Tuning an antibody against a YbjN domain-containing protein

This site on a YbjN domain-containing protein from Bacteroidota poses a mixed chemical problem. A loop offers backbone groups that need hydrogen-bond partners, a neighboring helix offers nonpolar surface, and acidic side chains lie around both. An antibody has to cover the nonpolar parts without leaving polar groups unsatisfied. All structures and binding effects described here are computer predictions, not measurements.

Target sequence: MYEEIISRVEATLKTLGIEPSEAKTGEGQYNINKDEKTEVLVDVWSENDRTFFQVMSPVTKINDDTRIEVLKMLLEENHGMVEAAFTLIQGQIFVKETIECSAFFNQERAISVITRIAFYSETYMTKWNNV

Starting antibody Fv: VH: QVQLQQSGAELVKPGASVKLSCKASGYTFTSYVMYWVKQRPGQGLEWIGEISPHSGDTNFNEKFKSKATLTVDKSSSTAYMQLSSLTSEDSAVYYCTRTALGAYWGQGTLVTVSA VL: DIQMTQSPASLSVSVGETVTITCRASENVEGALAWYQQKQGKSPQLLVYAAEFLGDGVPSRFSGSGSGTQYSLKINSLQSEDFGSYYCQHYLNTPWTFGGGTKLEIK

This is the structural model for those sequences.
């Protein structure tokens, strides 16, 4: 399963015009938009015979000076996002989607997740920069 | 910013060869596949083929396999396409393009094949 | 090879009107579909990728939709700068193929 999902993900990257070996940052890990404003991080891993596909993108950083209204807006926006949510890791806000892969995981599914995460990241990065 | 700067217009005779260039800047050349597209006057767009600047591996539309040769020079971040045995059917504008979650196109190179 | 059939081939419209251009694939392209705008003498410019997502800097009056074999580009409240040619293109596999184009002209 894992190797098959990796192959489908790398084929998807090729379809998007991305060289997988150049995008690879570790086992099952890719930075597919590193030269662009909106970085997109792809991660594939297995645990307990289950294989997962995750896409995430940084949106903005928060710190002690970040107003509570900003954090409330982030949580409210989670309700409006399709299949994605904001998450916080060490002060960095990401938009993220994680799915468990089945035999039906295909290029359309991978493209949809990658594109959605890139779109949400660009949208909210712009929104925060303009506030 | 990403830029793809293509070589200038070519006027060539039937049976000759021509080599077109596409110089990339503003991104990591080896990280993205480079594509080539043909557009004849009053007609649509045709994919010719692609090259990985990382490996030099190519893939072609079957129609163009014997017509086009794709190469890259990593040190100058330049992709090349050579068209051989030119006929009037090869008169077109030729584009290089790089895609990802967006697309960037060169300005095009006009090739005119005439006796 | 997947064949893309685009309609209409040409369209004469006035500024402010709403336009829909359609593209049919001979096989399911699974949303791997782009739309391009091309002005006379210029290179194609990306409008839409993955069937529905706008390219960078593309005005919100453009929208893409569709799935499977049927896709559409919609232009709301047409502006004078929107005249030119439009192409759909699938990128599911090689060879890429393009629709025959739609020429959008000022009435």
């Amino acid at each position: 399963m894992y190797e098959e999902i990796i192959s489908r993900v790398e084929a998807t990257l090729k379809t998007l015009g991305i060289e997988p070996s150049e995008a690879k940052t570790g086992e099952g890990q890719y930075n597919i938009n590193k030269d662009e404003k909106t970085e997109v991080l792809v991660d594939v891993w297995s645990e307990n015979d289950r294989t997962f596909f995750q896409v995430m993108s940084p949106v903005t950083k928060i710190n002690d000076d970040t107003r509570i209204e900003v954090l409330k807006m982030l949580l409210e926006e989670n309700h409006g996002m399709v299949e994605a949510a904001f998450t916080l890791i060490q002060g960095q806000i990401f938009v993220k989607e994680t799915i468990e892969c089945s035999a039906f995981f295909n290029q359309e599914r991978a493209i949809s997740v990658i594109t959605r995460i890139a779109f949400y990241s660009e949208t909210y990065m712009t929104k925060w920069n303009n506030v | 910013q990403v830029q793809l700067q293509q070589s200038g217009a070519e006027l060539v005779k039937p049976g000759a060869s021509v080599k077109l260039s596409c110089k990339a800047s503003g991104y990591t050349f080896t990280s993205y596949v480079m594509y080539w597209v043909k557009q004849r006057p009053g007609q649509g767009l045709e994919w010719i083929g692609e090259i990985s600047p990382h490996s030099g591996d190519t893939n072609f539309n079957e129609k163009f396999k014997s017509k086009a040769t794709l190469t890259v020079d990593k040190s100058s971040s330049t992709a090349y396409m050579q068209l051989s045995s030119l006929t009037s059917e090869d008169s077109a504008v030729y584009y290089c393009t790089r895609t990802a979650l967006g697309a960037y196109w060169g300005q095009g190179t006009l090739v005119t094949v005439s006796a | 090879d997947i064949q893309m059939t685009q309609s209409p081939a040409s369209l004469s419209v006035s500024v402010g009107e709403t336009v829909t251009i359609t593209c049919r694939a001979s096989e399911n392209v699974e949303g791997a579909l782009a739309w391009y705008q091309q002005k006379q003498g210029k290179s194609p410019q990306l409008l839409v990728y993955a069937a529905e997502f706008l390219g960078d800097g593309v005005p919100s009056r453009f929208s893409g939709s569709g799935s499977g074999t049927q896709y559409s580009l919609k232009i709301n409240s047409l502006q004078s700068e929107d005249f030119g040619s439009y192409y759909c293109q699938h990128y599911l596999n090689t060879p890429w193929t393009f629709g025959g184009g739609t020429k959008l002209e000022i009435k």

Numbering runs sequentially along each chain rather than following an antibody scheme. Antibody residues are labeled heavy-chain or light-chain, and all others belong to the target. At the start, the heavy chain grips the stretch from Lys14 to Glu22, while the light chain rests mainly on the helix carrying Glu108, Thr115 and Phe119.

Mutant 1. Heavy-chain Y32I replaces a tyrosine resting on target Ile18, and light-chain F53T replaces a ring lying across Thr115, Arg116 and Phe119. Predicted binding is greatly reduced, so the starting design stays. No reliable bound arrangement emerges. Removing an aromatic ring from each side of the interface probably costs too much packing.

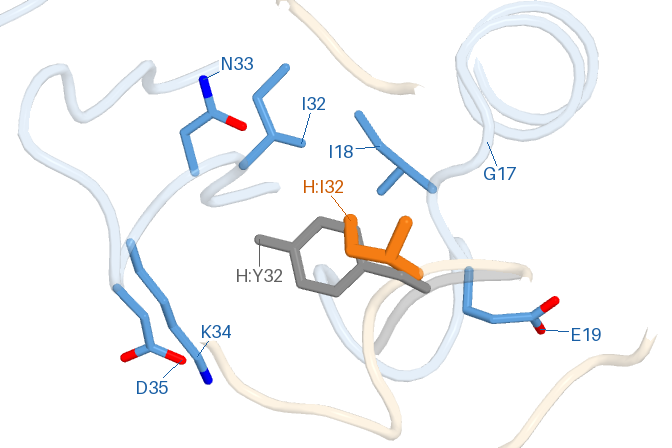
Heavy-chain Y32I near target Ile18 and Asn33, with the old side chain in gray, the new one in orange and target residues in blue. Here and below, any dashes link polar atoms that lie close in one sampled model; the text follows the consensus of the predictions, so the two can differ.

Mutant 2. Heavy-chain V33I alters a valine that touches Gly17 and forms a backbone hydrogen bond with it, while light-chain Y91K replaces a ring against Thr15. Predicted binding is essentially unchanged, and neither mutation is kept. The isoleucine repeats the valine's contacts, and the lysine only grazes Thr15. Light-chain Trp96 now meets that threonine, perhaps compensating.

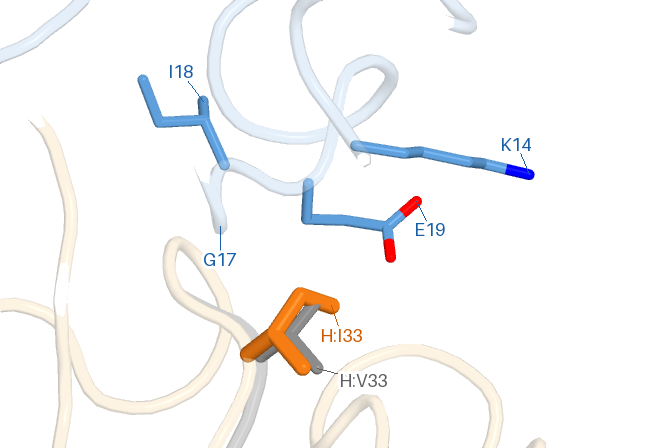
Heavy-chain V33I beside target Gly17 and Ile18.

Mutant 3. Heavy-chain Y32K puts a charge where tyrosine meets Ile18, and light-chain F53P removes the ring covering Thr115, Arg116 and Phe119. The mutant badly underperforms the starting design in silico and cannot be placed on the target with confidence. Lysine is a poor match for an isoleucine surface, and proline may distort its loop, so either could be responsible.

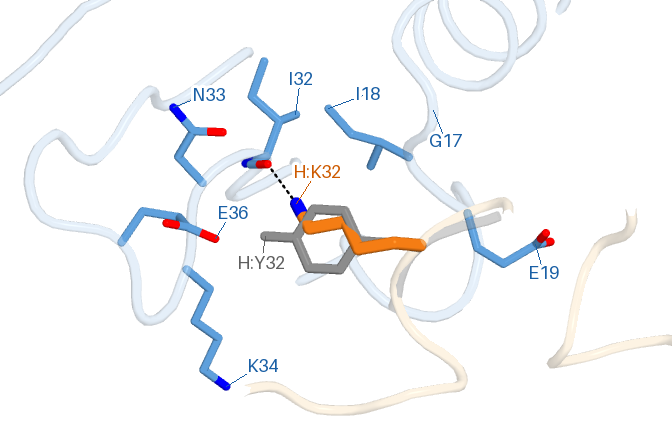
Heavy-chain Y32K near target Ile18 and Lys34.

Mutant 4. Heavy-chain V33F enlarges the residue on Gly17, and heavy-chain T99F replaces a threonine hydrogen-bonded to the Leu16 backbone. Predicted binding is greatly improved, making this the best design so far. Heavy-chain Phe33 keeps the backbone bond to Gly17 and extends to Ile18. Glycine has no side chain, which plausibly leaves room for a flat ring to lie against the loop. Heavy-chain Phe99 gives up the threonine's bond and only brushes the target, but heavy-chain Arg98 and Leu101 gain hydrogen bonds to Lys34, and light-chain Leu92 gains one to Thr15. The second ring may therefore help by shaping its own loop, although the two effects cannot be separated.

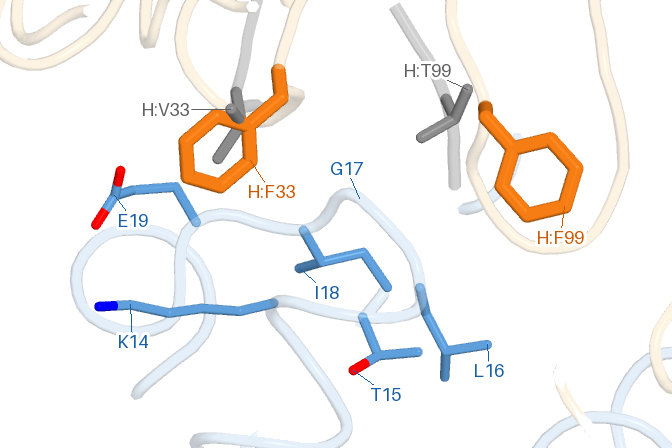
Heavy-chain V33F and T99F along the target stretch from Lys14 to Glu19.

Mutant 5. Heavy-chain S31D changes a residue paired with the Glu19 backbone. It comes with light-chain F53L, at the ring on Thr115, Arg116 and Phe119, and light-chain L54N, at a leucine skimming Phe119. The predicted effect is strongly negative, and mutant 4 stands. The aspartate keeps the backbone bond but sits near Glu22, where like charges probably repel. Light-chain Leu53 covers only Phe119, and the asparagine makes no lasting contact.

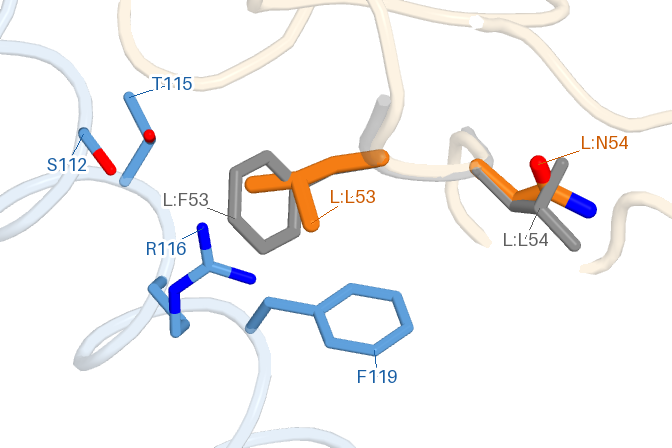
Light-chain F53L and L54N facing target Thr115, Arg116 and Phe119.

Mutant 6. Heavy-chain A100S adds a hydroxyl to an alanine touching Ile18, while light-chain Y91F removes one from the ring on Thr15. This is a better predicted binder and becomes the best design so far. The serine hydrogen-bonds to the Leu16 backbone, possibly filling the role that heavy-chain Thr99 once had. The phenylalanine stays on Thr15, and light-chain Tyr49 reaches Phe119, although light-chain Leu92 loses its bond to Thr15. The gain belongs to the pair.

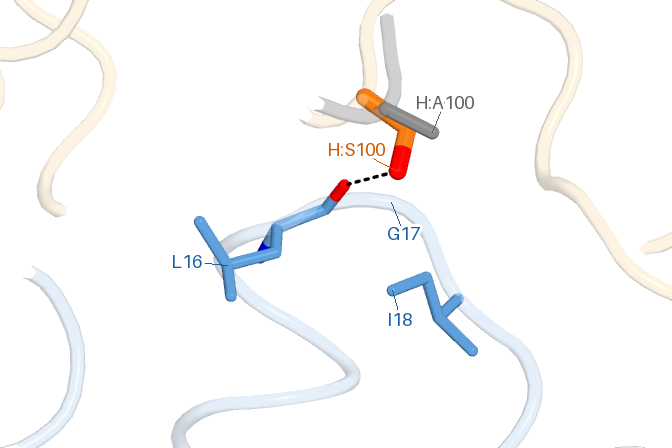
Heavy-chain A100S beside target Leu16, Gly17 and Ile18.

Mutant 7. Heavy-chain S100N lengthens the residue bonded to Leu16, and light-chain F91Y restores the tyrosine against Thr15. Predicted binding is reduced, so mutant 6 stays. The asparagine touches Ile18 and bonds to the Asn33 backbone instead of Leu16. Heavy-chain Leu101 also leaves Ile114, and light-chain Tyr49 leaves Phe119, suggesting a looser fit on the helix.

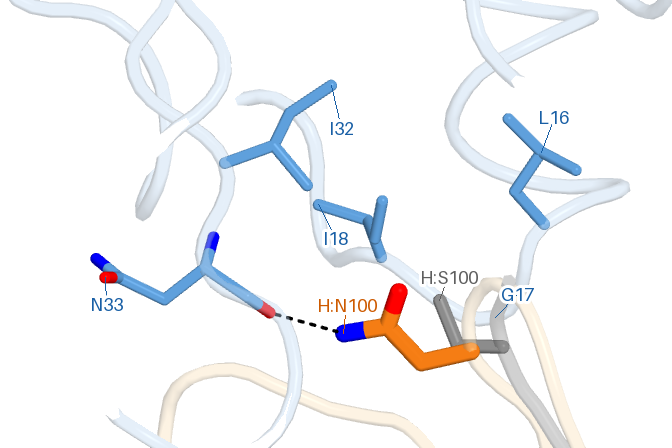
Heavy-chain S100N near target Leu16, Ile18 and Asn33.

Mutant 8. Heavy-chain T28S trims a residue at the edge of Glu36, and heavy-chain Y104D replaces a tyrosine hydrogen-bonded to Asp35. The predicted effect is neutral, and both are set aside. Neither new residue holds a steady contact, while heavy-chain Tyr32 picks up a bond to the Lys34 backbone. These rim contacts seem replaceable, perhaps because water can satisfy exposed polar groups.

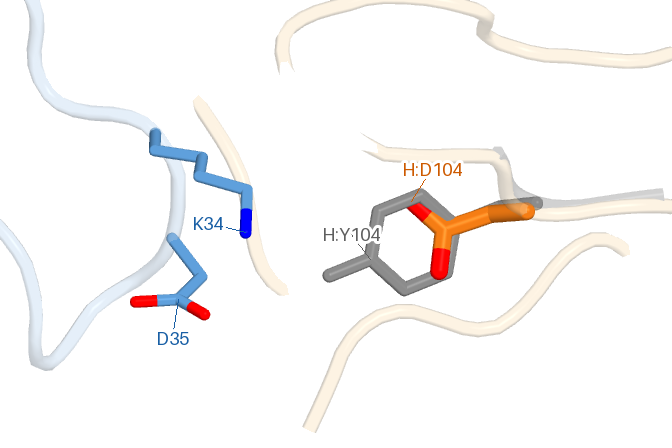
Heavy-chain Y104D near target Lys34 and Asp35.

Mutant 9. Heavy-chain F99M exchanges the ring brushing Leu16 and Gly17 for a flexible chain, and light-chain G55W adds bulk where glycine only just reaches Phe119. The mutant underperforms the best design so far in silico. The tryptophan settles against Lys34 and Phe119, while the methionine only grazes Leu16. The added contacts do not explain the decline, which might reflect weaker loop support or strain from replacing a glycine.

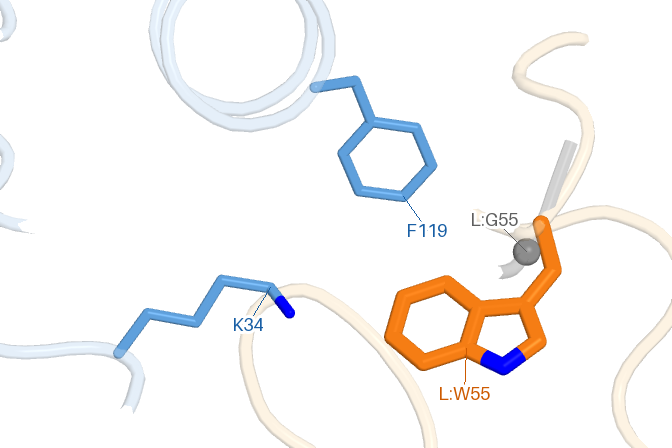
Light-chain G55W near target Lys34 and Phe119.

Mutant 10. Heavy-chain F33I removes the ring over Gly17 and Ile18, and light-chain E30L removes a negative charge lying against Glu108. The result is a poorer predicted binder than mutant 6. The leucine still touches Glu108, but the isoleucine contacts only Gly17, and heavy-chain Ser100 loses its bond to Leu16. Any relief of charge repulsion appears to be outweighed by a weaker hold on the loop.

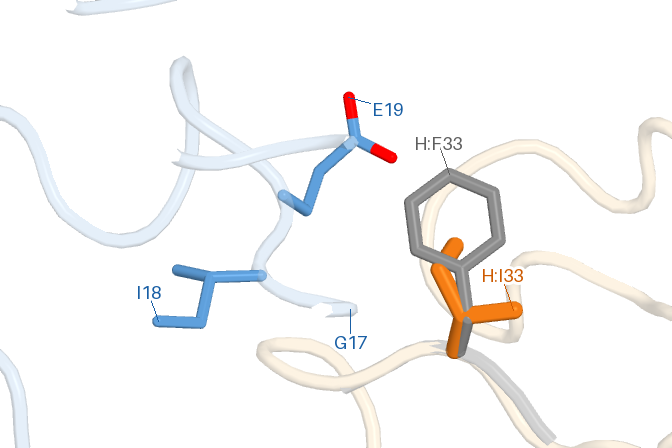
Heavy-chain F33I beside target Gly17, Ile18 and Glu19.

Mutant 11. Three heavy-chain mutations come together: G26H at a glycine skirting Glu36, T30N at a threonine hydrogen-bonded to Glu22, and F33Q at the ring on Gly17 and Ile18. Predicted binding is reduced, leaving mutant 6 in place. The histidine touches and hydrogen-bonds to Glu36, but the asparagine loses the Glu22 bond and the glutamine misses Ile18. A new rim contact apparently does not repay those losses.

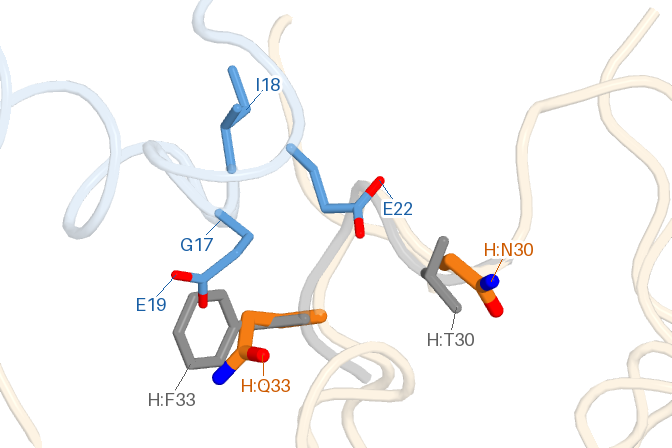
Heavy-chain F33Q and T30N near target Gly17, Ile18 and Glu22.

Mutant 12. Heavy-chain T30H changes the partner of Glu22, and heavy-chain F99L changes the ring skimming Leu16 and Gly17. Heavy-chain L101Y enlarges a leucine nestled among Leu16, Lys34, Ile114 and Thr115. Predicted binding is sharply reduced, and all three are dropped. The histidine preserves the Glu22 bond, and heavy-chain Leu99 remains in faint contact. The tyrosine keeps Ile114 but otherwise shifts to Ile32, Asn33 and Ala118, suggesting that it cannot sit where leucine does.

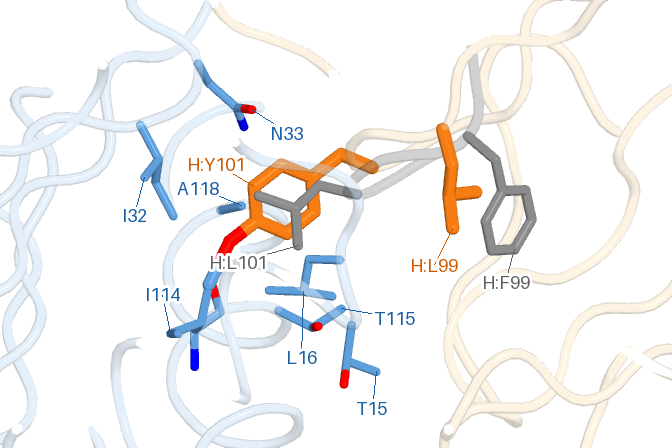
Heavy-chain L101Y and F99L near target Leu16, Ile32, Ile114 and Ala118.

Mutant 13. Heavy-chain H54G removes a histidine that touches Glu19 and Glu22 and hydrogen-bonds to Ser21 and Glu22. Heavy-chain D57E and light-chain N93P alter residues with no stable target contact. The mutant outperforms mutant 6 in silico and becomes the best design so far. The glutamate, one carbon longer than aspartate, forms a salt bridge with Lys14 despite lying near Glu19. The glycine makes little contact, but heavy-chain Ser55 now bonds to Glu19 and heavy-chain Thr30 rests against Glu22. The proline stays off the target and may stiffen its loop, where light-chain Leu92 now presses on Thr15. Any of the three could contribute.

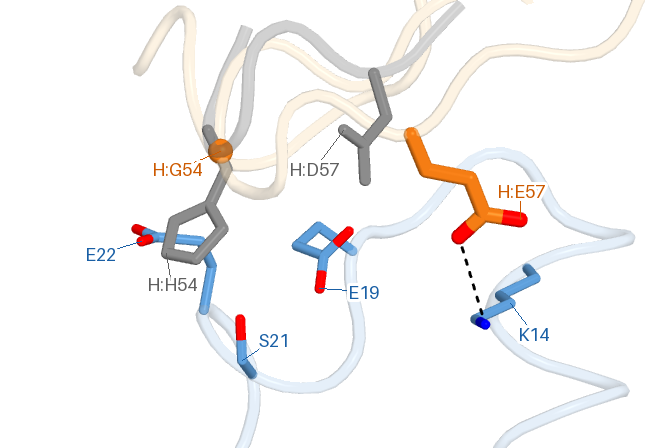
Heavy-chain H54G and D57E near target Lys14, Glu19, Ser21 and Glu22.

Mutant 14. Heavy-chain S31R lengthens the residue paired with the Glu19 backbone. Heavy-chain F33Y adds a hydroxyl to the ring now covering Lys14, Gly17 and Ile18, and light-chain F91Y adds one to the ring grazing Thr15. The predicted effect is negative, so mutant 13 stays. Both tyrosines keep the old contacts, and the arginine bonds to the backbones of Glu22, Asn31 and Ile32. However, heavy-chain Arg98 loses a salt bridge with Glu36 and heavy-chain Tyr35 leaves Gly17, so the new bonds may come at the expense of the existing fit.

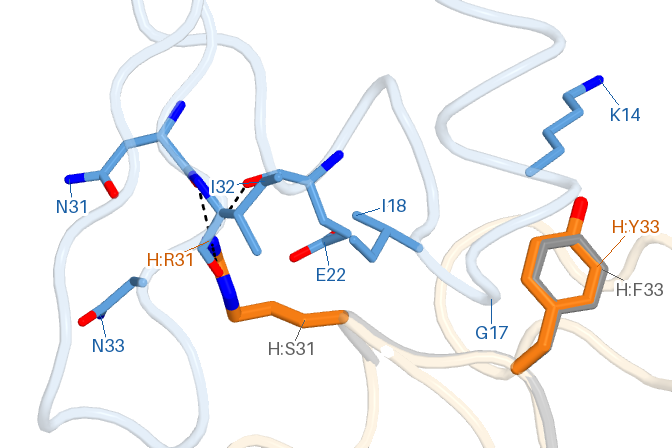
Heavy-chain S31R and F33Y near target Gly17, Ile18, Glu22 and Asn31.

Mutant 15. Heavy-chain F99Y modifies the ring beside Leu16 and Gly17, and heavy-chain L101M replaces the leucine on Lys34, Ile114 and Thr115. This is a much poorer predicted binder, and neither mutation is kept. The tyrosine still makes only slight contact. The methionine leaves Thr115 and reaches Ile32, Val40 and Ala118, while heavy-chain Thr30 and Ser55 lose their bonds to Glu22 and Glu19. The longer side chain may shift the whole heavy chain, though burying the new hydroxyl could also be costly.

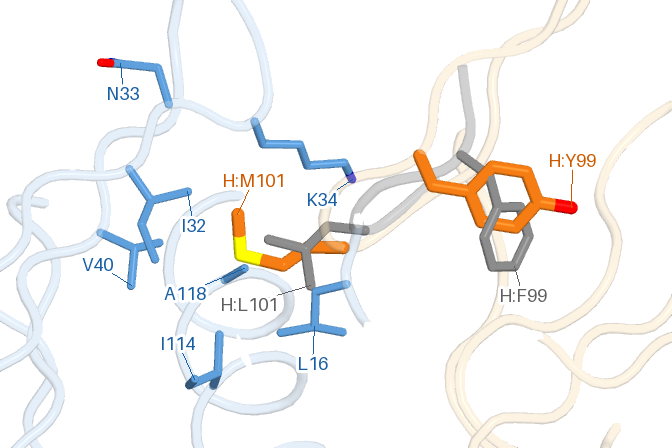
Heavy-chain L101M and F99Y near target Leu16, Val40, Ile114 and Ala118.

Mutant 16. Light-chain A50K and F91M replace residues lightly touching Thr115 and Thr15, respectively. The mutant underperforms mutant 13 by a wide margin in silico, and no dependable complex is predicted. Since even lysine at light-chain position 91 is tolerated in mutant 2, the likelier cause is a long, charged side chain at light-chain position 50 crowding the helix.

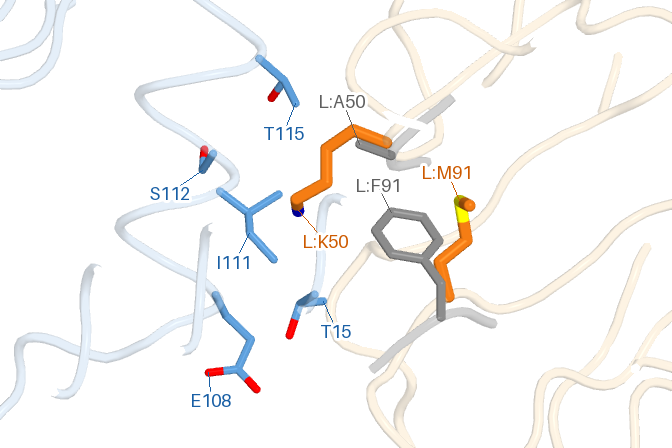
Light-chain A50K and F91M near target Thr15, Ile111 and Thr115.

Mutant 17. Heavy-chain Y32L replaces a tyrosine that now rests on Ile18 and hydrogen-bonds to Glu36 and the Asn33 backbone. Light-chain F53N replaces the ring across Thr115, Arg116 and Phe119. Predicted binding is reduced. The leucine keeps Ile18 but cannot make the tyrosine's hydrogen bonds, and the asparagine touches only Phe119. Both losses probably matter, but these positions change together here, as in mutants 1 and 3, so their shares are unknown.

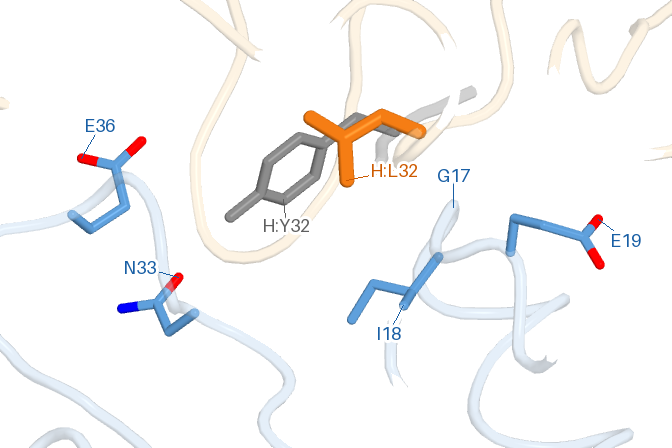
Heavy-chain Y32L near target Ile18, Asn33 and Glu36.

The best design overall is mutant 13, a much better predicted binder than the start, with a confidently modelled interface. It carries heavy-chain V33F, H54G, D57E, T99F and A100S, plus light-chain Y91F and N93P.

Final antibody Fv: VH: QVQLQQSGAELVKPGASVKLSCKASGYTFTSYFMYWVKQRPGQGLEWIGEISPGSGETNFNEKFKSKATLTVDKSSSTAYMQLSSLTSEDSAVYYCTRFSLGAYWGQGTLVTVSA VL: DIQMTQSPASLSVSVGETVTITCRASENVEGALAWYQQKQGKSPQLLVYAAEFLGDGVPSRFSGSGSGTQYSLKINSLQSEDFGSYYCQHFLPTPWTFGGGTKLEIK

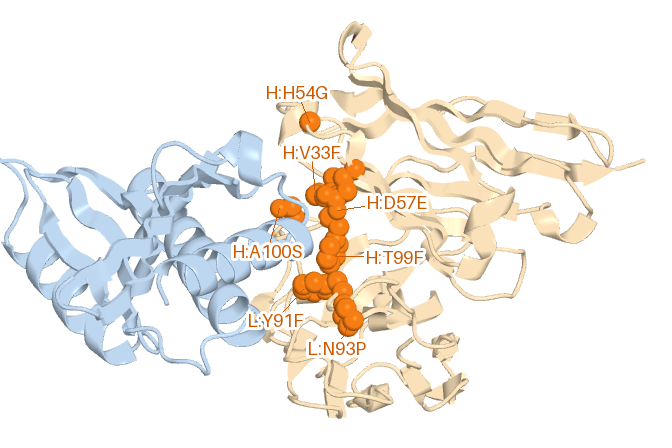
The final complex, with the target in pale blue, the antibody in pale orange and side chains that differ from the start as orange spheres.

For this target, the predictions favor aromatic cover on both the loop and the helix, although every inference comes from combined mutations. Heavy-chain Tyr32 and Phe33 cover Ile18 and Gly17, while light-chain Tyr49 and Phe53 lie against Thr115 and Phe119. Between them, the favored arrangement has leucine at heavy-chain 101 against Ile114, phenylalanine at heavy-chain 99, and a small hydrogen-bond donor at heavy-chain 100 for the Leu16 backbone. Around this core, heavy-chain Thr30 bonds to Glu22, Ser52 and Ser55 bond to Glu19, and Glu57 and Arg98 pair with target Lys14 and Glu36.

The predictions argue against shrinking the aromatic residues, lengthening heavy-chain 101, crowding light-chain 50 or adding negative charge beside Glu22. They also give little reason to collect extra rim contacts when doing so loosens the hold on the central loop and helix.